Scientist: The target is a heme oxygenase-like protein from Granulicella tundricola: MRMGLGRSEYVFCLQRLHGVVAAWEKAATGHVGDAIRPEWLRSVVKQRLRRPMLERDLAHFNVMNVGAGGPVLPEFQSISSLLGAMYVMEGSTLGGQLIGRHVDRVLGLVDGEGSAYFHGHRELTGSMWREFCGVLEAEIPETDGDATVAAAKAMFQMFGAWMQGSKP

The starting minibinder has 69 residues: MAKKLIDLPGGEGSPVDLFELLYLWFYNNNKKPEELTEEEKKFFEELRKFWRETEGDQDKLQEFIEKYF

Folding the sequences together gives this model.
Amino acid sequence: MRMGLGRSEYVFCLQRLHGVVAAWEKAATGHVGDAIRPEWLRSVVKQRLRRPMLERDLAHFNVMNVGAGGPVLPEFQSISSLLGAMYVMEGSTLGGQLIGRHVDRVLGLVDGEGSAYFHGHRELTGSMWREFCGVLEAEIPETDGDATVAAAKAMFQMFGAWMQGSKP
Amino acid sequence: MAKKLIDLPGGEGSPVDLFELLYLWFYNNNKKPEELTEEEKKFFEELRKFWRETEGDQDKLQEFIEKYF
Repeated sequence: MRMGLGRSEYVFCLQRLHGVVAAWEKAATGHVGDAIRPEWLRSVVKQRLRRPMLERDLAHFNVMNVGAGGPVLPEFQSISSLLGAMYVMEGSTLGGQLIGRHVDRVLGLVDGEGSAYFHGHRELTGSMWREFCGVLEAEIPETDGDATVAAAKAMFQMFGAWMQGSKP
Repeated sequence: MAKKLIDLPGGEGSPVDLFELLYLWFYNNNKKPEELTEEEKKFFEELRKFWRETEGDQDKLQEFIEKYF
């Protein structure tokens, strides 16, 4: 596997991630069409907010001004479309623990300071993923399946374009 | 609904796609273009197959990744 990680490249990645995660979490806590947000949805979103982890990581590297840079996401028109987008954002935790351990080793980070984002939900990552999949099964009507998939694809395409749009 | 998302083709937003994207970004290959080696392509192909076969079991996916690295 490749080992060419530098501190400045890592910090730049954290800044790009902050842009997309901040935009996503603003949208995820916003309106869902005309519906009153059910308590289970507010809880699912709140438990999975990771913007503070990125801000803590950036502060570890003395980056306090993360800027206003980030993609603009629409407010979601349905719970199903929000959950489809959340599948992508929550899925980003599942390979992160490998990346987090690598970063810690290469950059000499202690106790995950500077890499909190990549350690996902730590020991809870598997159970939180299983819980989220359960929400997808329980709360998305079959008739919303195409809309859910479309939202996931769109979110992934936006995530990829944002992460790849600028490199140092 | 989870199974429908889990079964999406590669490049359509699965956790394996996200891991691959971050892997390419993060493991800078001496500033060469973002291309996977043939070995890496095979790994991600096998990882996608495993992801679908285990119906999105994160713990098993993590074990698979750790055996490779």

Where does it sit?

Colleague: On a mostly helical surface. Binder helix 2 lies against target residues including Tyr87, Ile99, Phe156 and Met163. Helix 1 meets target Glu137 and Val149, while helix 4 reaches target Leu94, Leu98 and Trp129. The structures and outcomes here are a model's predictions, plausible but untested by experiment.

Scientist: What happens to the binder with p.Leu5Thr, p.Glu12Ala, p.Pro15Val and p.Gly56Ser?

Colleague: Computed binding drops sharply, so the parent sequence stays. The variant cannot be placed reliably. Binder Pro15 originally nestles among target Tyr87, Gly91, Leu94 and Trp129, and alanine cannot keep Glu12's salt bridge to target Lys153. Either change could matter, but so could the other two.

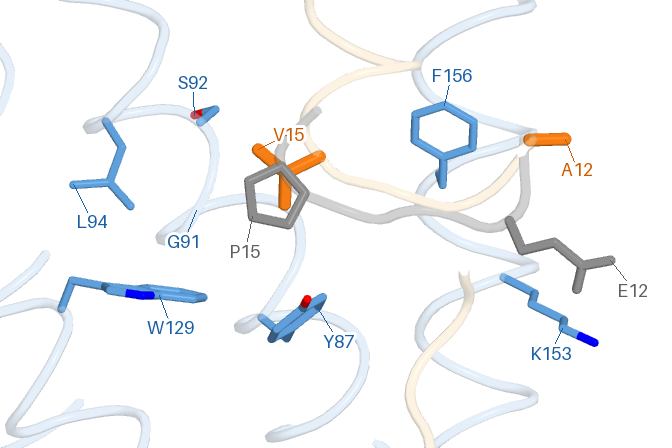
Binder p.Pro15Val and p.Glu12Ala, with old side chains gray and new ones orange, near target Tyr87, Trp129 and Lys153 in blue. Each close-up shows one of several predicted models, with close polar atoms joined by dashes; a bond that most other predictions lack is treated as absent in the text.

Scientist: And p.Phe69Ser, at the binder's tail?

Colleague: Predicted binding barely moves, and the mutation is left behind. Phenylalanine touches target Met1 and Leu98. Serine keeps the latter and hydrogen-bonds to target Arg101, perhaps offsetting the lost packing.

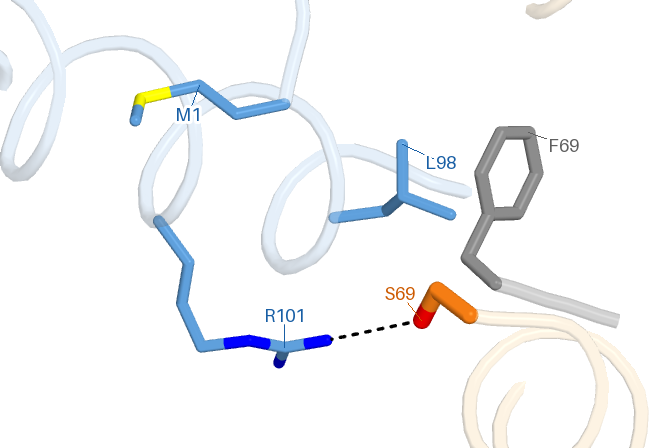
Binder p.Phe69Ser with target Met1, Leu98 and Arg101.

Scientist: What about p.Pro15Arg, p.Leu22Glu, p.Tyr23Arg and p.Asn29Arg?

Colleague: They are expected to hurt badly and are dropped. No dependable bound arrangement emerges. Arginine may be too large and charged for binder Pro15's mostly nonpolar surroundings, though its effect cannot be separated from the other new charges.

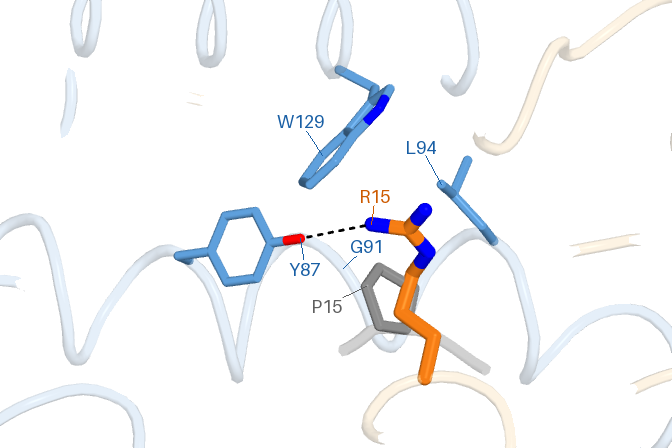
Binder p.Pro15Arg with target Tyr87, Gly91, Leu94 and Trp129.

Scientist: How do p.Gly13Ile, p.Leu22Ile, p.Gln58Arg and p.Gln62His fare?

Colleague: Computed binding goes far down, so none is kept. Binder Gln58 originally rests against target Leu94 and Trp129, while the other three positions only graze the target. With the variant's placement uncertain, the contacts cannot identify a cause.

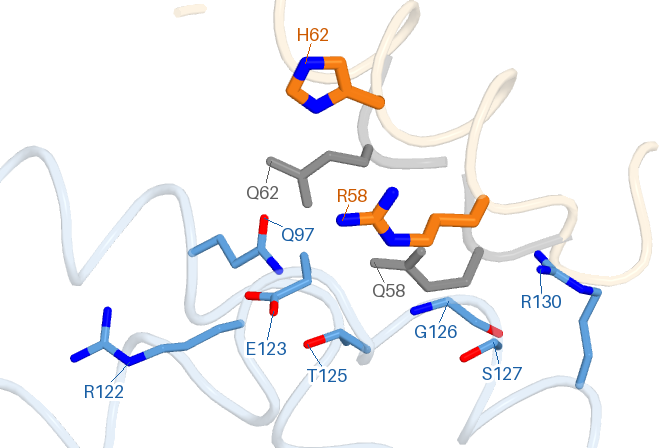
Binder p.Gln58Arg and p.Gln62His, laid onto the parent's pose, near target Gln97, Thr125 and Arg130.

Scientist: And p.Leu21Ile, in helix 2?

Colleague: It is expected to make little difference, and leucine stays. Both isomers contact target Phe156, Phe159 and Met163, suggesting this hydrophobic patch accepts either shape.

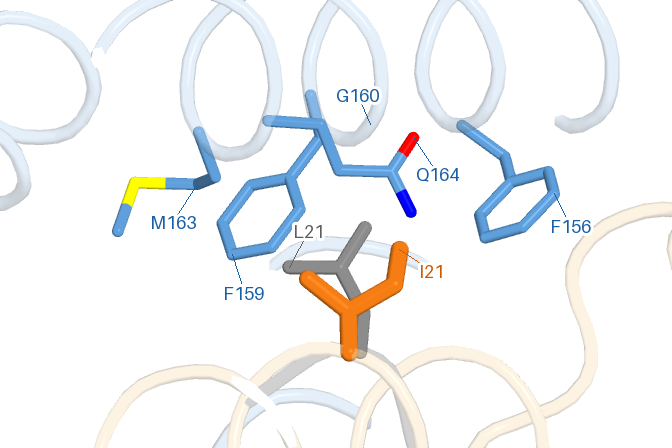
Binder p.Leu21Ile with target Phe156, Phe159 and Met163.

Scientist: What of p.Leu18Val, p.Phe26Leu, p.Tyr27Phe and p.Asn29Gly?

Colleague: Computed binding holds roughly level, leaving the parent sequence unchanged. The smaller binder Val18 loses target Val88 and Gly91. Binder Leu26 exchanges target Tyr10 and Ile99 for Phe118, and binder Phe27 shifts from target Arg2 to Ile99 and His102. Binder position 29 has no lasting contact either way. Gains and losses may cancel.

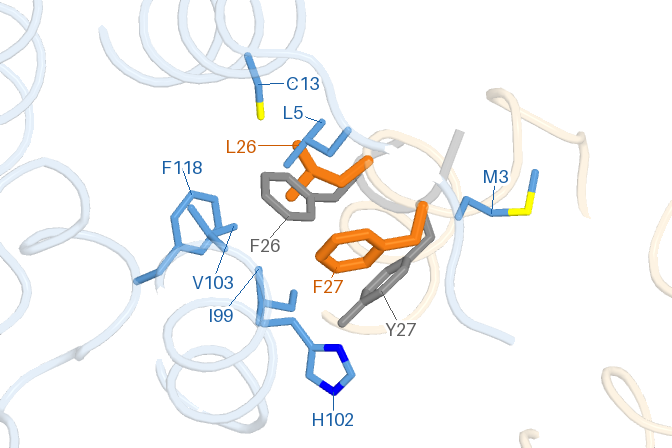
Binder p.Phe26Leu and p.Tyr27Phe with target Ile99, His102 and Phe118.

Scientist: And p.Leu5Val, p.Leu8Met, p.Pro15Ile and p.Glu40Ser?

Colleague: This set is expected to hurt greatly and is discarded. It has no trustworthy placement, and serine cannot preserve binder Glu40's salt bridge to target Arg2. Again a Pro15 replacement accompanies a large loss, hinting that its compact, rigid ring matters, although it never changes alone.

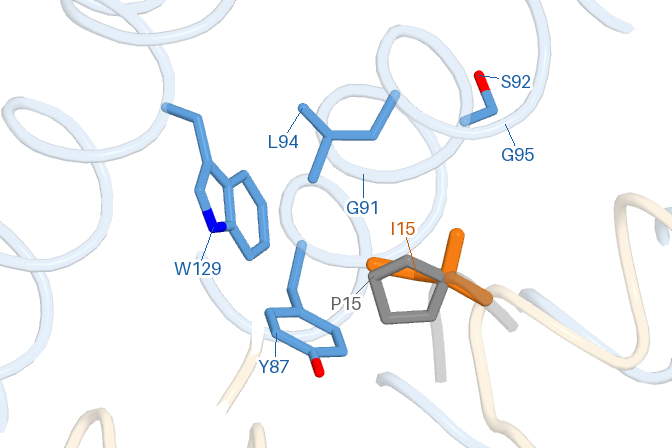
Binder p.Pro15Ile with target Tyr87, Gly91, Leu94 and Trp129.

Scientist: What do p.Leu22Lys and p.Phe26Leu do?

Colleague: Computed binding goes up, and this variant becomes the parent sequence. Binder Leu22 hardly reaches the target, whereas lysine lies against target Phe118 and hydrogen-bonds to the backbone of Ser92 and Leu94. Its carbon chain can pack while its amino group donates to carbonyl oxygens. Binder Leu26 trades target Tyr10 for Phe118 and adds a backbone hydrogen bond to target His102. Leu26 also appears in the earlier neutral variant, which points toward lysine, but neither mutation is isolated.

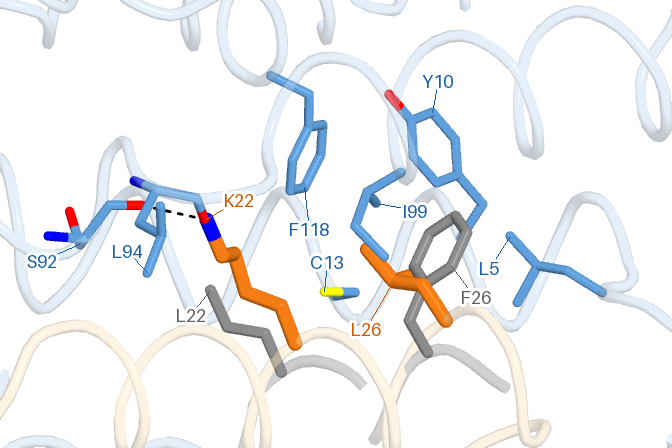
Binder p.Phe26Leu and p.Leu22Lys with target Tyr10, Ser92, Leu94 and Phe118.

Scientist: How about p.Ala2Val, in helix 1?

Colleague: No real change in binding is predicted, so alanine remains. Valine keeps the backbone hydrogen bond to target Glu137 and adds contact with target Cys133 and Leu136, without evident benefit.

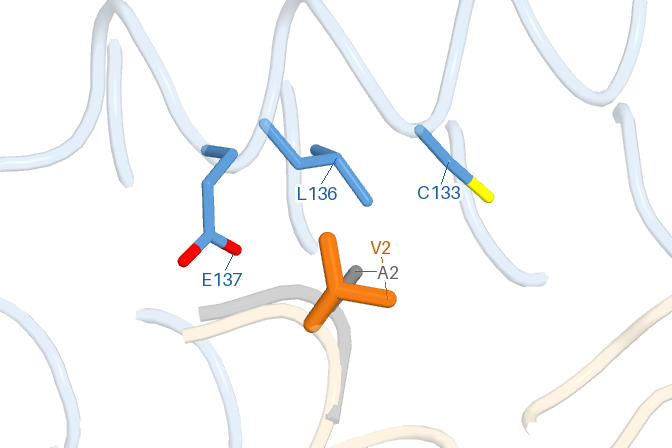
Binder p.Ala2Val with target Cys133, Leu136 and Glu137.

Scientist: And p.Gln58Met, in helix 4?

Colleague: That is expected to help, and it joins the parent sequence. Both side chains touch target Leu94 and Trp129. Methionine replaces a polar amide with a flexible, nonpolar thioether, which probably suits those hydrophobic neighbours better.

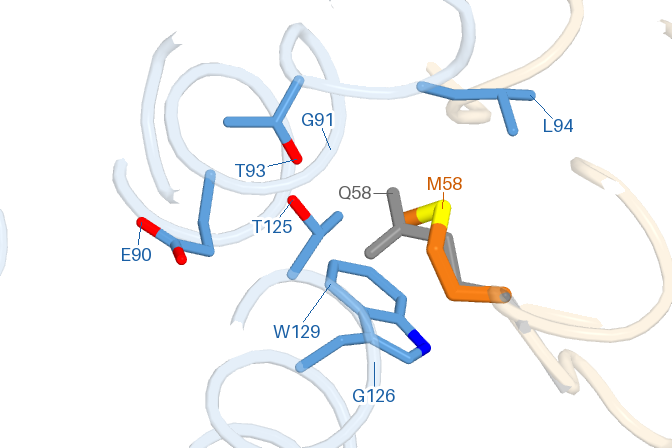
Binder p.Gln58Met with target Leu94, Thr125 and Trp129.

Scientist: What about p.Ala2Val, p.Lys4Arg, p.Leu24Arg and p.Ile65Met?

Colleague: Together they raise computed binding, and all four carry forward. Binder Met65 extends isoleucine's contact with target Leu94 to Gly95 and Leu98. Binder Arg4 retains the salt bridge to target Asp146 and adds target Gly145, while binder Arg24 merely brushes target Gln164. Binder Val2 keeps alanine's contacts and is neutral alone on an earlier parent. Broader packing may explain the gain, but no single mutation can claim it.

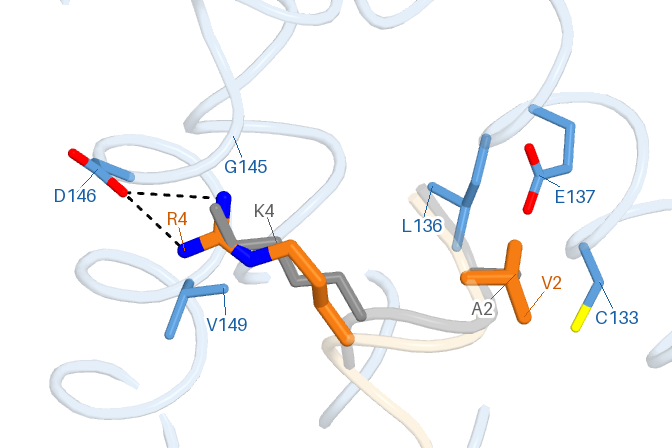
Binder p.Ala2Val and p.Lys4Arg with target Glu137, Gly145, Asp146 and Val149.

Scientist: And p.Leu8Phe, in the loop after helix 1?

Colleague: Computed binding goes down, so leucine stays. Phenylalanine presses against target Val149 and Lys153, which leucine only skims. The added contact does not explain the decline.

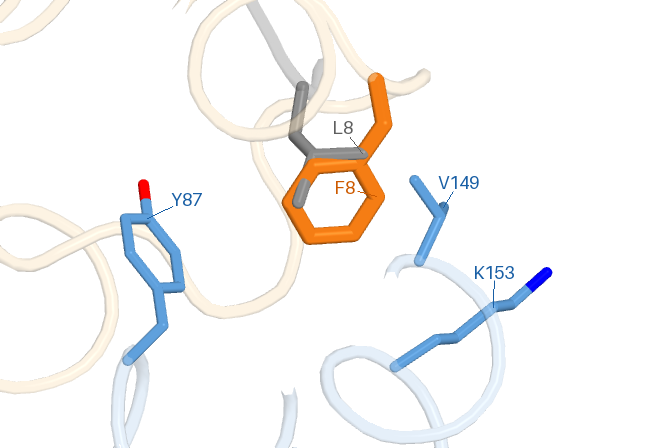
Binder p.Leu8Phe with target Tyr87, Val149 and Lys153.

Scientist: What happens with p.Arg4Gln, p.Leu8Phe, p.Glu40Arg and p.Phe69Leu?

Colleague: Predicted binding falls steeply, and the parent sequence stands. Neutral Gln4 in the binder loses the salt bridge to target Asp146, binder Arg40 leaves target Met1, and binder Leu69 loses target Leu98. These losses may compound the cost of p.Leu8Phe.

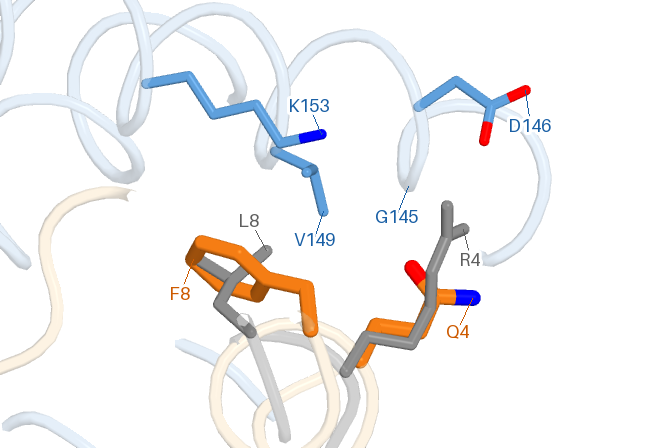
Binder p.Arg4Gln and p.Leu8Phe with target Asp146, Val149 and Lys153.

Scientist: How does p.Tyr27Phe fare alone?

Colleague: It is predicted to be about neutral and is not adopted. Removing the hydroxyl costs a hydrogen bond to target His102, but the ring still touches that residue and swaps target Met3 and Leu5 for Ile99. That bond appears dispensable.

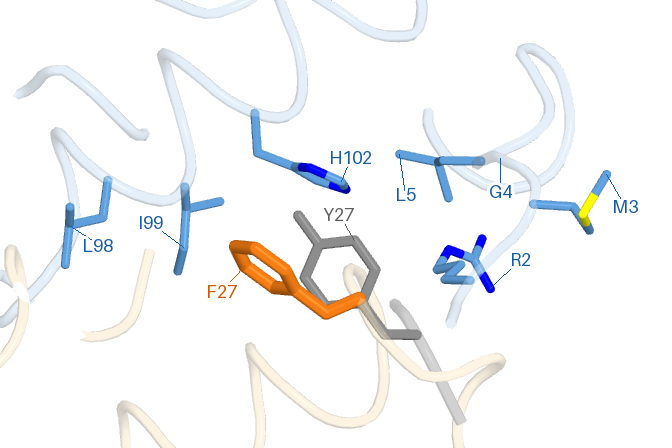
Binder p.Tyr27Phe with target Met3, Leu5, Ile99 and His102.

Scientist: And p.Leu18Thr?

Colleague: Computed binding is much the same, so leucine remains. Threonine loses target Val88 but keeps Ser92, Phe156 and Phe159. As with valine earlier, a smaller branched side chain seems sufficient.

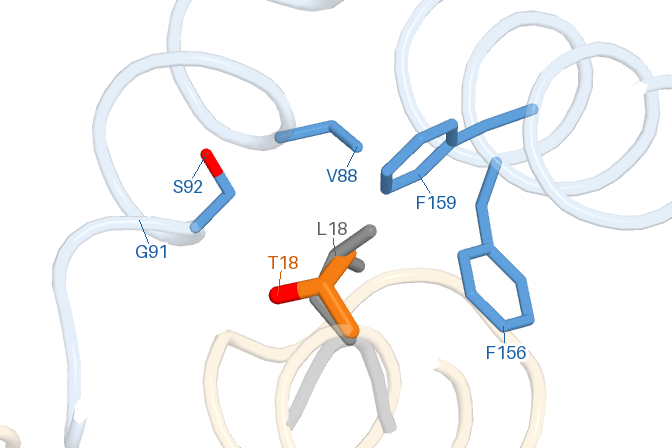
Binder p.Leu18Thr with target Val88, Ser92, Phe156 and Phe159.

Scientist: What of p.Arg4Ile, p.Leu5Tyr, p.Trp51Ile and p.Phe69Trp?

Colleague: They are expected to hurt severely, and none is retained. Binder Ile4 gives up the salt bridge to target Asp146 and, like binder Tyr5, leaves target Val149. Binder Met1 loses its backbone hydrogen bond to target Glu137, suggesting that this whole end shifts. Binder Ile51 also loses target Trp129. Binder Trp69 gains target Met3, Ile99 and His102, apparently without compensating.

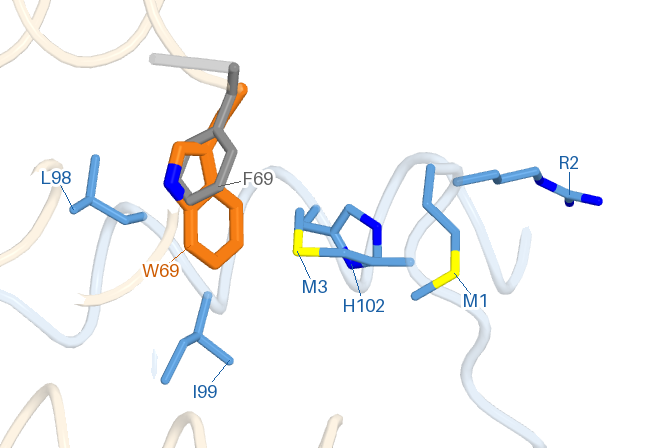
Binder p.Phe69Trp with target Met3, Leu98, Ile99 and His102.

Scientist: Which design comes out best overall?

Colleague: The one carrying p.Ala2Val, p.Lys4Arg, p.Leu22Lys, p.Leu24Arg, p.Phe26Leu, p.Gln58Met and p.Ile65Met. Its computed binding is far above the starting design's, and its interface is predicted with confidence.

Its sequence is: MVKRLIDLPGGEGSPVDLFELKYRWLYNNNKKPEELTEEEKKFFEELRKFWRETEGDMDKLQEFMEKYF

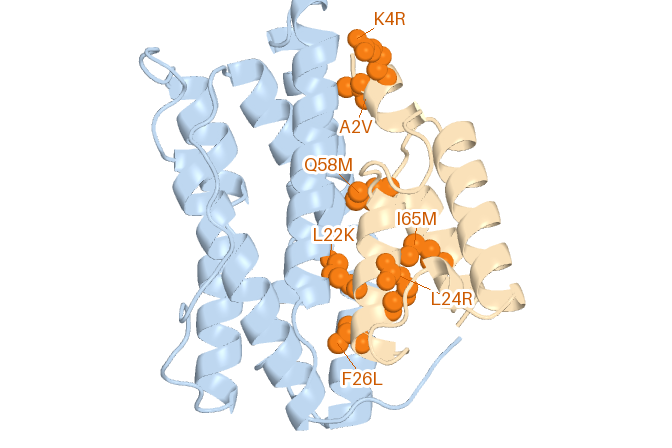
The whole final complex, with the target pale blue, the binder pale orange and side chains that differ from the start as orange spheres.

Scientist: So what does this target want from a binder?

Colleague: The predictions favor a largely hydrophobic face on helix 2. That means binder Pro15 against target Tyr87 and Trp129, branched residues at binder positions 18 and 21 near target Phe159, and binder Trp25 against target Met163. They also favor binder Lys22 and Leu26 together, with lysine reaching the backbone of target Ser92.

On helix 4, the clearest preference is for methionine at 58, beside target Leu94 and Trp129, with binder Met65 supported as part of a group. Around the edges, the favored design pairs binder Arg4, Glu12, Asp59 and Glu66 with target Asp146, Lys153, Arg130 and Arg101, respectively.

Binder positions 18, 21, 27 and 69 tolerate some change. The predictions argue against phenylalanine at binder position 8 and, less certainly because those mutations come in groups, against replacing Pro15 or removing the positive charge at position 4.